# Reshaping a nanobody against a bacterial XRE family regulator

How does a binder grip a surface that is oily in the middle and charged at the edges? On this target, a bacterial XRE family transcriptional regulator, the site is a patch of aliphatic side chains on helices and short loops, bordered by arginines and glutamates. Burying the patch calls for matching shapes, while any polar group that loses its water needs a new partner.

Target sequence: MMDLIDIHLGRRLRRRRRILGLTQQQLAGACGVRFQQIQKYECAANRMSAARLWQLAEVLEVPVSYFYEGLGQDSNADKEPEPPEPYQGKETKDLIQAFYSLSERPRQRLLDLAKSLNETDSDVVGHAFP

Starting nanobody (VHH): EVQLVESGGGLVQAGGSLRLSCAASGFTFSKLVPYWYRQAPGKEREWVAAILPRGTTFYADSVKGRFTISRDNSKNTVYLQMNSLKPEDTAVYYCNVREISGGIITADYWGQGTQVTVSS

Nothing here is tested at the bench: all structures and effects on binding are computed. Residues are numbered sequentially along each chain, not by an antibody scheme.

In the starting model, the nanobody's CDR2 lies across the target's L20, L22, A30 and V59 to E61. Y35 in CDR1 hydrogen-bonds to the backbone of target L20, and I100 in CDR3 rests on target I19 and L20. In the framework, W47 and D61 meet target Q26 and Q25. Each mutant is made from the best design so far and compared with it, and every swap is in the nanobody.

## L52→T + D108→N

L52 in CDR2 packs against the target's L20, L60 and E61, while D108 in CDR3 has no lasting contact. The mutant is expected to be a much weaker binder, and the starting design stays. No reliable pose emerges. Threonine is probably too short and polar to replace leucine here, although the two swaps cannot be separated.

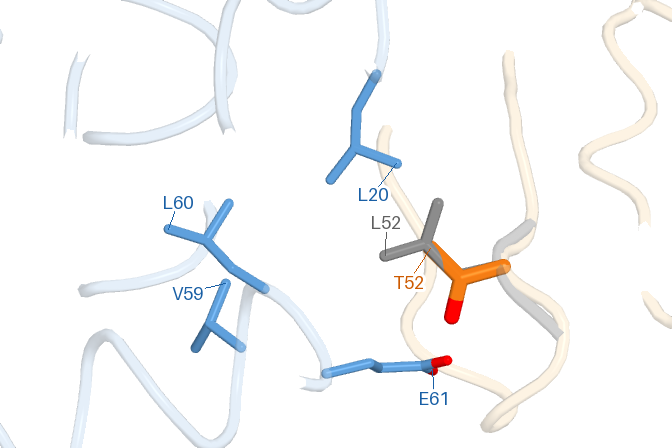
L52→T overlaid on the earlier pose near target L20, V59, L60 and E61, with the old side chain gray, the new one orange and target residues blue. Each close-up shows one of several predicted models, with close polar atoms joined by dashes; some don't hold up in repeat predictions, and the text doesn't count them.

## G55→M + F58→Q

Both positions are in CDR2: G55 makes a backbone hydrogen bond to target E61, and F58 covers target L22, A30 and V59. Predicted binding is far weaker, so neither swap is kept. The model cannot place this mutant with confidence. An amide is a poor cover for a hydrophobic patch, and methionine may also strain a turn suited to glycine.

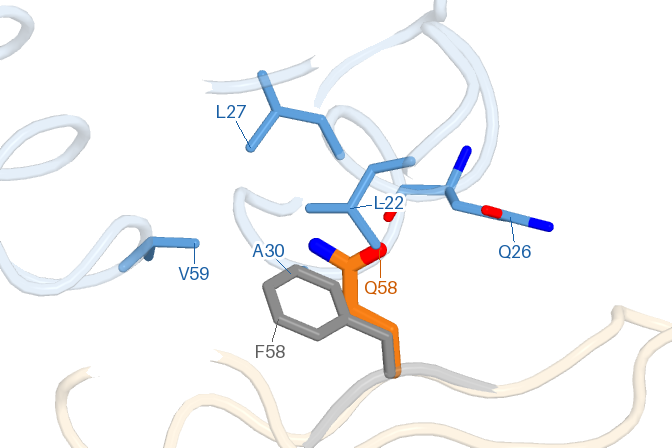
F58→Q overlaid on the earlier pose beside target L22, Q26, L27, A30 and V59.

## G103→D

G103 in CDR3 only grazes the target's R15 and I19. This mutant outperforms the starting design in silico and becomes the best design so far. The aspartate forms salt bridges with target R12 and R15 and packs against R15. Since it is the only swap, the gain belongs to this position, most likely because a carboxylate now pairs with arginines that glycine left unused.

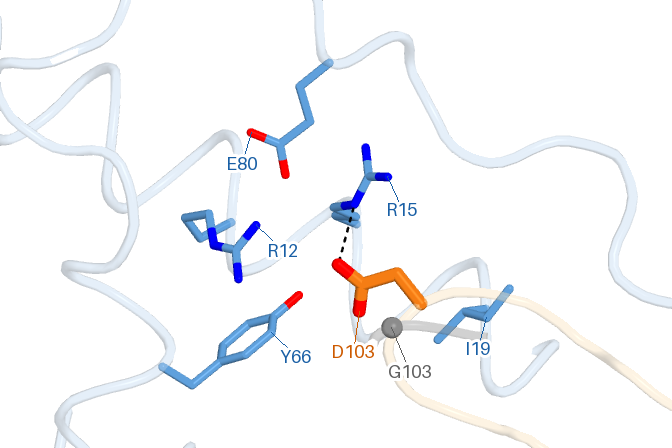
G103→D with target R12, R15, I19 and Y66.

## R54→Y + R98→S

R54 in CDR2 engages target E61 through a salt bridge, hydrogen bonding and packing. R98 in CDR3 brushes target I19, L20 and G21. The mutant scores far below the best design so far and is dropped. In a shifted pose, Y54 retains packing and a backbone hydrogen bond to E61 but cannot pair with its charge, and S98 makes no steady contact. Either lost arginine could be responsible.

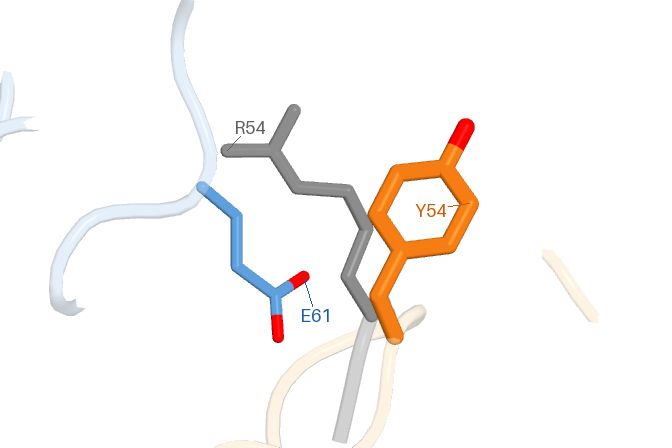
R54→Y beside target E61, with the old binder overlaid on the new pose.

## L52→V + F58→A

L52 sits on the target's L20 and L60, and F58 on its L22, A30 and V59. With both shortened, the nanobody is expected to be a far weaker binder, and the pair is discarded. The model finds no dependable pose. Both replacements are nonpolar, which suggests that hydrophobic character is not enough without the bulk to reach the surface.

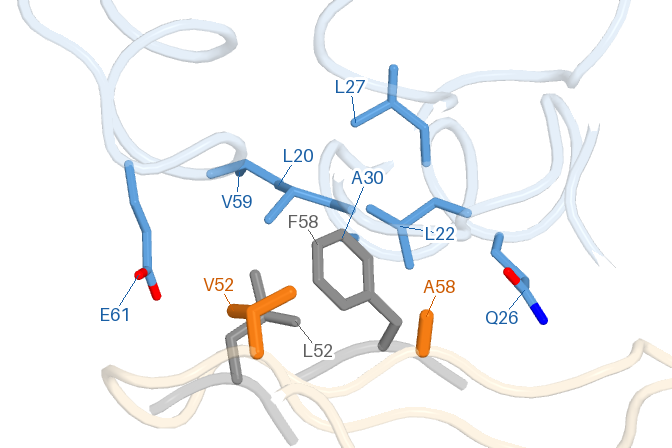
L52→V + F58→A with target L20, L22, A30, V59 and E61.

## N96→Y + T106→D

Neither of these CDR3 residues holds a steady contact with the target. Predicted binding is stronger, and both swaps join D103 in the best design so far. The new side chains make no lasting contact either, but their neighbors do: R98 now hydrogen-bonds to the backbone of target R18 and I19, and the G102 backbone bonds to target R16. The effect may be indirect, through the shape of the loop, and cannot be assigned to one swap.

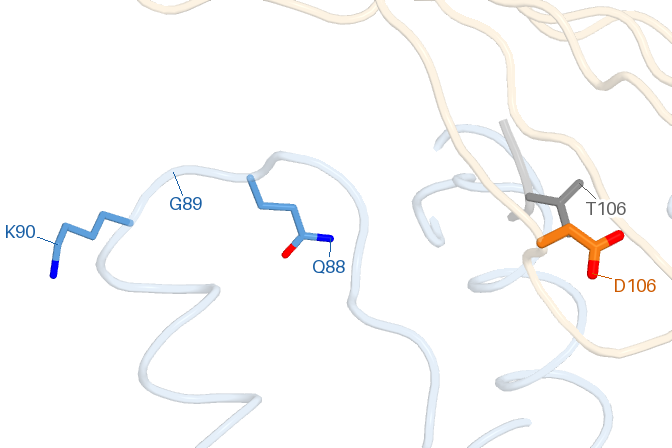
T106→D with target Q88, G89 and K90.

## P53→H

P53 in CDR2 lies at the very edge of contact with target E61. The mutant scores about level with the best design so far and is not adopted. H53 makes a backbone hydrogen bond to E61, while the bond from G102 to target R16 disappears. The gain and the loss may simply cancel.

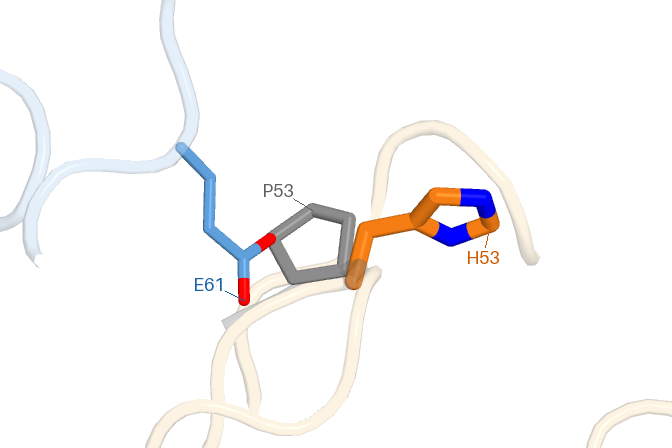
P53→H beside target E61, with the old binder overlaid on the new pose.

## F58→Y + R98→H

F58 now covers target L22, L27, A30 and V59, and R98 bonds to the backbone of target R18 and I19. This pair underperforms badly in silico and is left behind. Y58 hydrogen-bonds to the V59 backbone but no longer packs on L27 or V59, and H98 scarcely reaches I19. The pose moves, and the nanobody's D61, G102 and I105 lose contacts too. The added hydroxyl may displace the ring, or histidine may be too short to do the arginine's job.

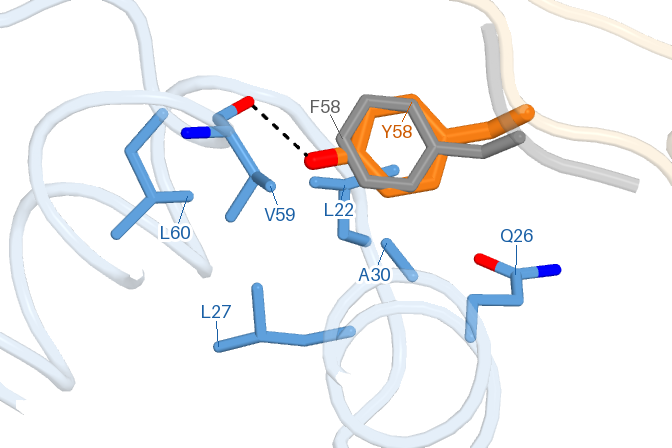
F58→Y among target L22, Q26, L27, A30, V59 and L60.

## F58→I

This time the ring over target L22, L27, A30 and V59 is changed alone. The mutant is expected to be a weaker binder, so phenylalanine stays. Isoleucine packs only on L22 and A30. Nearby, L52 loses target L60, T56 stops packing on V59, and R54 loses its salt bridge to E61. New links from E44 to target T92 and from D103 to target R16 do not compensate. A smaller side chain, branched close to the backbone, seems to seat CDR2 less well.

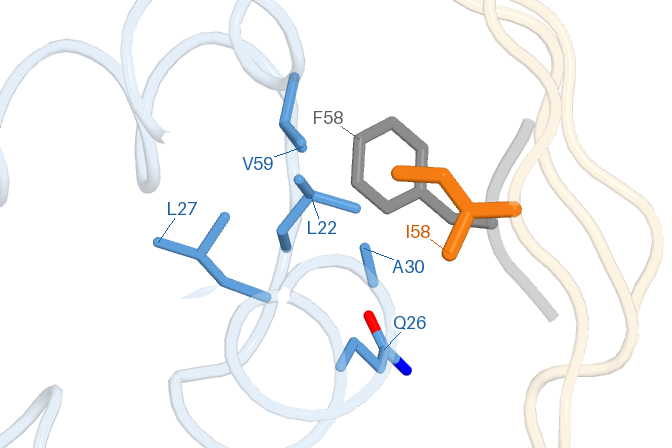
F58→I among target L22, Q26, L27, A30 and V59.

## F58→W + G102→I

F58 spans the same hydrophobic patch, and G102 in CDR3 bonds through its backbone to target R16. Predicted binding is much weaker, and both swaps are rejected. Yet W58 keeps the ring's partners and adds target Q26, while I102 keeps its bond and packs on target V62 and Y66. The cost may lie elsewhere: T56 and D61 lose contacts, and D103 gives up a hydrogen bond to target Y66 and approaches the like-charged target E69. Extra bulk can add contacts locally while unsettling their surroundings.

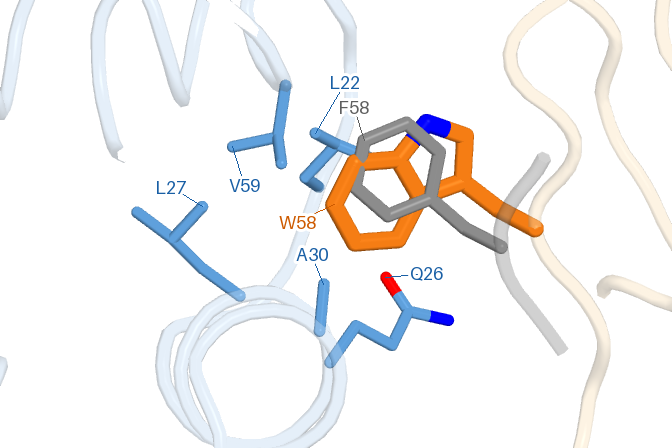
F58→W among target L22, Q26, L27, A30 and V59.

## L52→S + G55→R

L52 packs on target L20, L60 and E61, and the G55 backbone bonds to that same glutamate. The mutant falls far below the best design so far in predicted binding and goes no further. It has no trustworthy pose. Serine presumably leaves the leucines uncovered, and any attraction between the new arginine and E61 is not enough to make up for the changes.

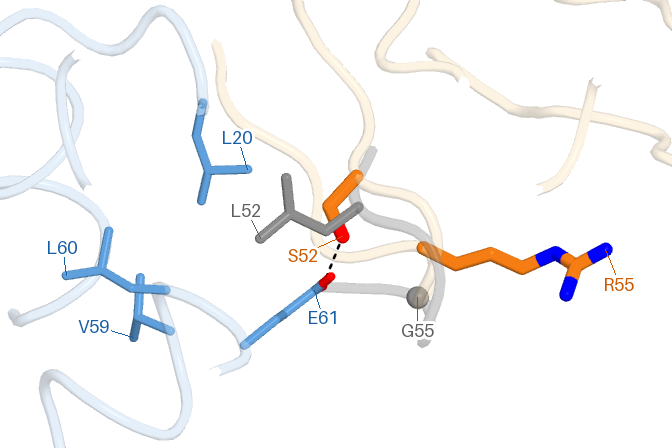
L52→S + G55→R with target L20, V59, L60 and E61.

## G55→D

Here G55, with its backbone bond to target E61, is the only residue changed. The mutant underperforms in silico, and glycine is retained. D55 loses the bond and hardly meets E61. Charge repulsion may contribute, but methionine and arginine also appeared in poorer mutants, albeit with other swaps. A turn that favors glycine's backbone freedom would fit all three.

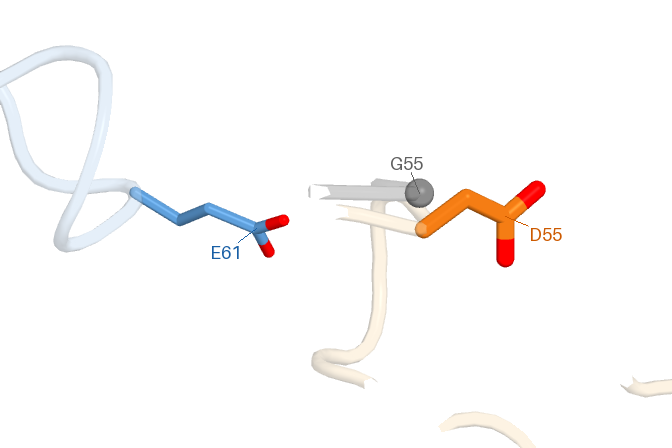
G55→D beside target E61.

## R54→Y + I100→Y

R54 pairs with target E61, and I100 rests on target I19 and L20. The double tyrosine is expected to be a much weaker binder and is set aside. No convincing pose is found. The swaps remove a charge pair and put a broad ring in place of a compact aliphatic contact, and either could be the problem.

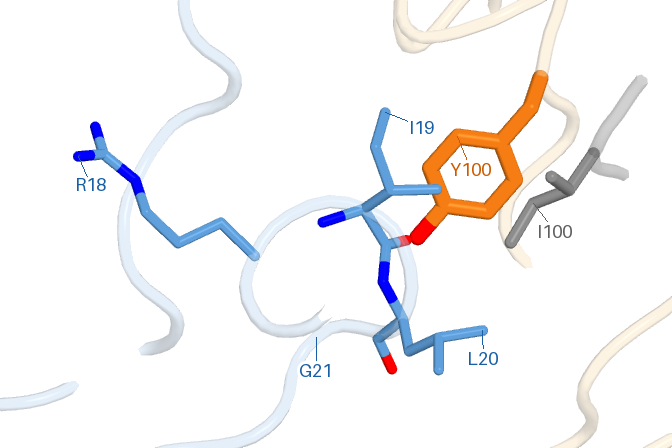
I100→Y overlaid on the earlier pose near target R18, I19, L20 and G21.

## R54→G + R98→N

R54 holds the salt bridge to target E61, while R98 bonds to the backbone of target R18 and I19. Predicted binding is weaker, so both arginines remain. The pose shifts, G54 keeps only a backbone bond to E61, and N98 has no steady partner. G102 and D103 also lose contacts with target R16 and Y66. Arginine's length and hydrogen-bond donors probably matter at one or both positions.

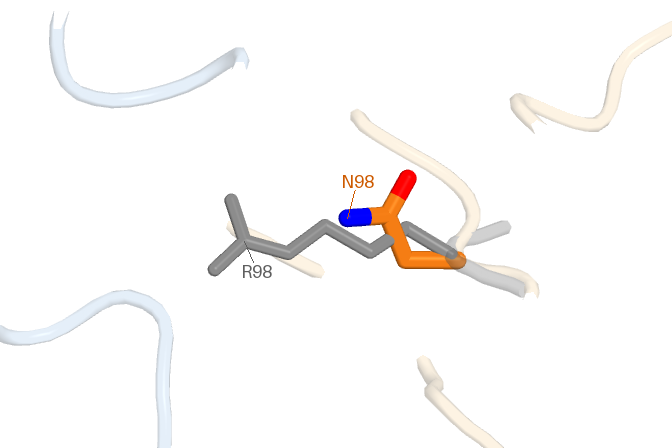
R98→N with the old binder overlaid on the new pose, and no target residue close enough to draw.

## G102→P + D103→R

G102 bonds to target R16. D103 forms salt bridges with target R12 and R15 and also packs on and bonds to target Y66. The mutant scores far below the best design so far and is abandoned. Neither new residue stays in contact, the pose changes, and D61, R98 and I105 lose interactions. An arginine facing arginines is likely repelled, while proline restricts the loop and lacks a backbone NH.

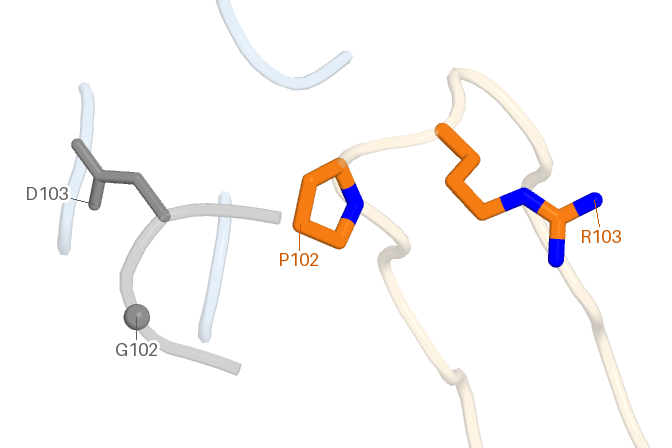
G102→P + D103→R with the old binder overlaid on the new pose, and no target residue close enough to draw.

## P34→L + D103→E

P34 in CDR1 has no stable contact, and D103 engages target R12, R15 and Y66. This mutant is expected to be a stronger binder and takes over as the best design so far. E103 preserves the salt bridges and the hydrogen bond to Y66, though it comes close to target E69. L34 makes no steady contact, and the bonds from D61 to target Q25 and from G102 to target R16 are lost. The contacts do not explain the gain, and neither swap can claim it alone.

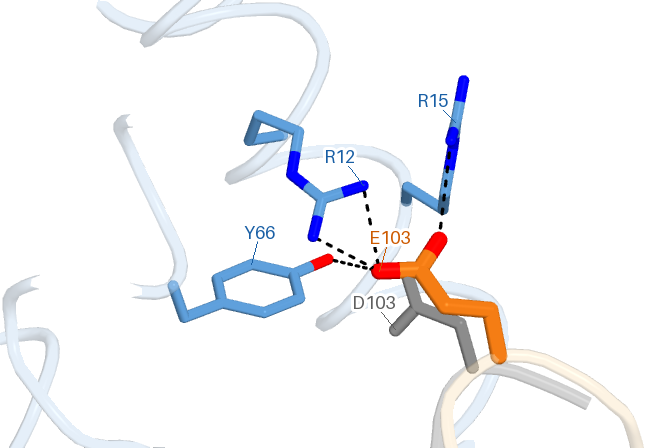
D103→E with target R12, R15 and Y66.

## L52→W

L52, still against target L20, L60 and E61, is replaced by the largest side chain. Predicted binding is far weaker, and leucine stays. W52 reaches target L22 and bonds to the V59 backbone but leaves L60. The pose shifts, with R45 meeting target Y87 while T56 loses its packing on V59 and F58 loses L27. Together with the poorer mutants carrying smaller residues here, this suggests a space that fits leucine closely.

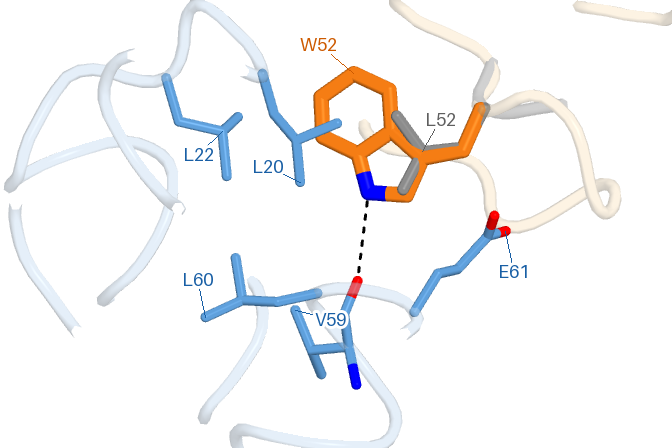
L52→W near target L20, L22, V59, L60 and E61, with the old binder overlaid on the new pose.

## Y35→H + F58→L

Y35 bonds to the backbone of target L20, and F58 covers target L22, L27, A30 and V59. Predicted binding is essentially unchanged, and the swaps are not carried forward. H35 keeps the bond and adds packing on target G21, while L58 covers only L22 and A30. In the shifted pose, L52 loses target L60, but V33 gains target L20, and Y37 and R45 gain target Y87. These additions may offset the smaller residue at 58.

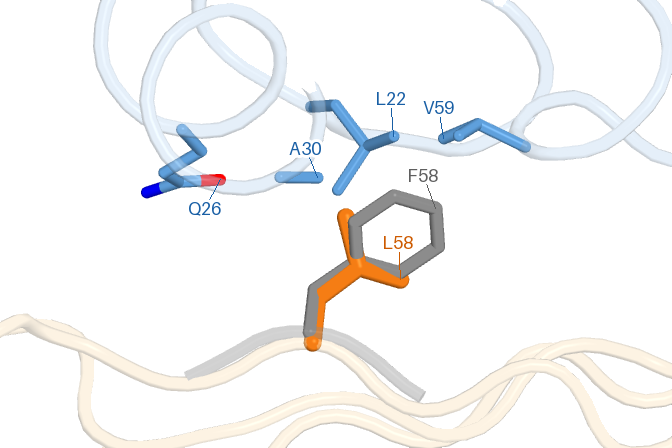
F58→L near target L22, Q26, A30 and V59, with the old binder overlaid on the new pose.

## The resulting design

The best design overall carries P34→L + N96→Y + G103→E + T106→D. It is expected to be a much stronger binder than the starting nanobody, and its interface is modelled with confidence.

Final sequence: EVQLVESGGGLVQAGGSLRLSCAASGFTFSKLVLYWYRQAPGKEREWVAAILPRGTTFYADSVKGRFTISRDNSKNTVYLQMNSLKPEDTAVYYCYVREISGEIIDADYWGQGTQVTVSS

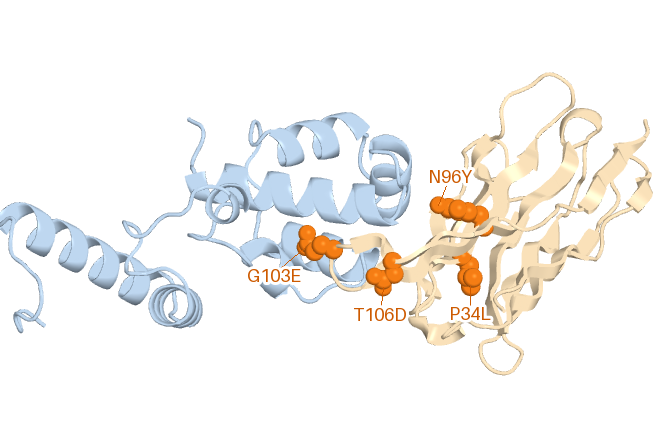
The whole final complex, with the target pale blue, the binder pale orange and side chains that differ from the start as orange spheres.

## What this target wants from a binder

The predictions favor well-fitted hydrophobic side chains over the central patch: leucine at nanobody position 52 against target L20 and L60, and phenylalanine at 58 across target L22, L27, A30 and V59. Leucine at 58 is tolerated, at least alongside H35. I100 and I105 cover target I19, and W47 rests on target Q26.

Around that core, the models favor keeping R54, G55 and T56 wrapped around target E61, with glycine best supported at 55. Y35 and R98 supply hydrogen bonds to the backbone of target L20 and I19, although R98 is never changed alone. The clearest predicted gain comes from an acidic side chain at 103, facing target R12 and R15. L34, Y96 and D106 arrive in favorable pairs without steady contacts of their own, so their individual roles are uncertain.

The predictions argue against shrinking or greatly enlarging residue 52, placing polar or bulkier groups at 58, adding a side chain at 55, removing both arginines at 54 and 98, and pointing a positive charge at the target's arginines. Much of this evidence comes from paired swaps. A new contact is worth having only if the rest of the interface stays seated.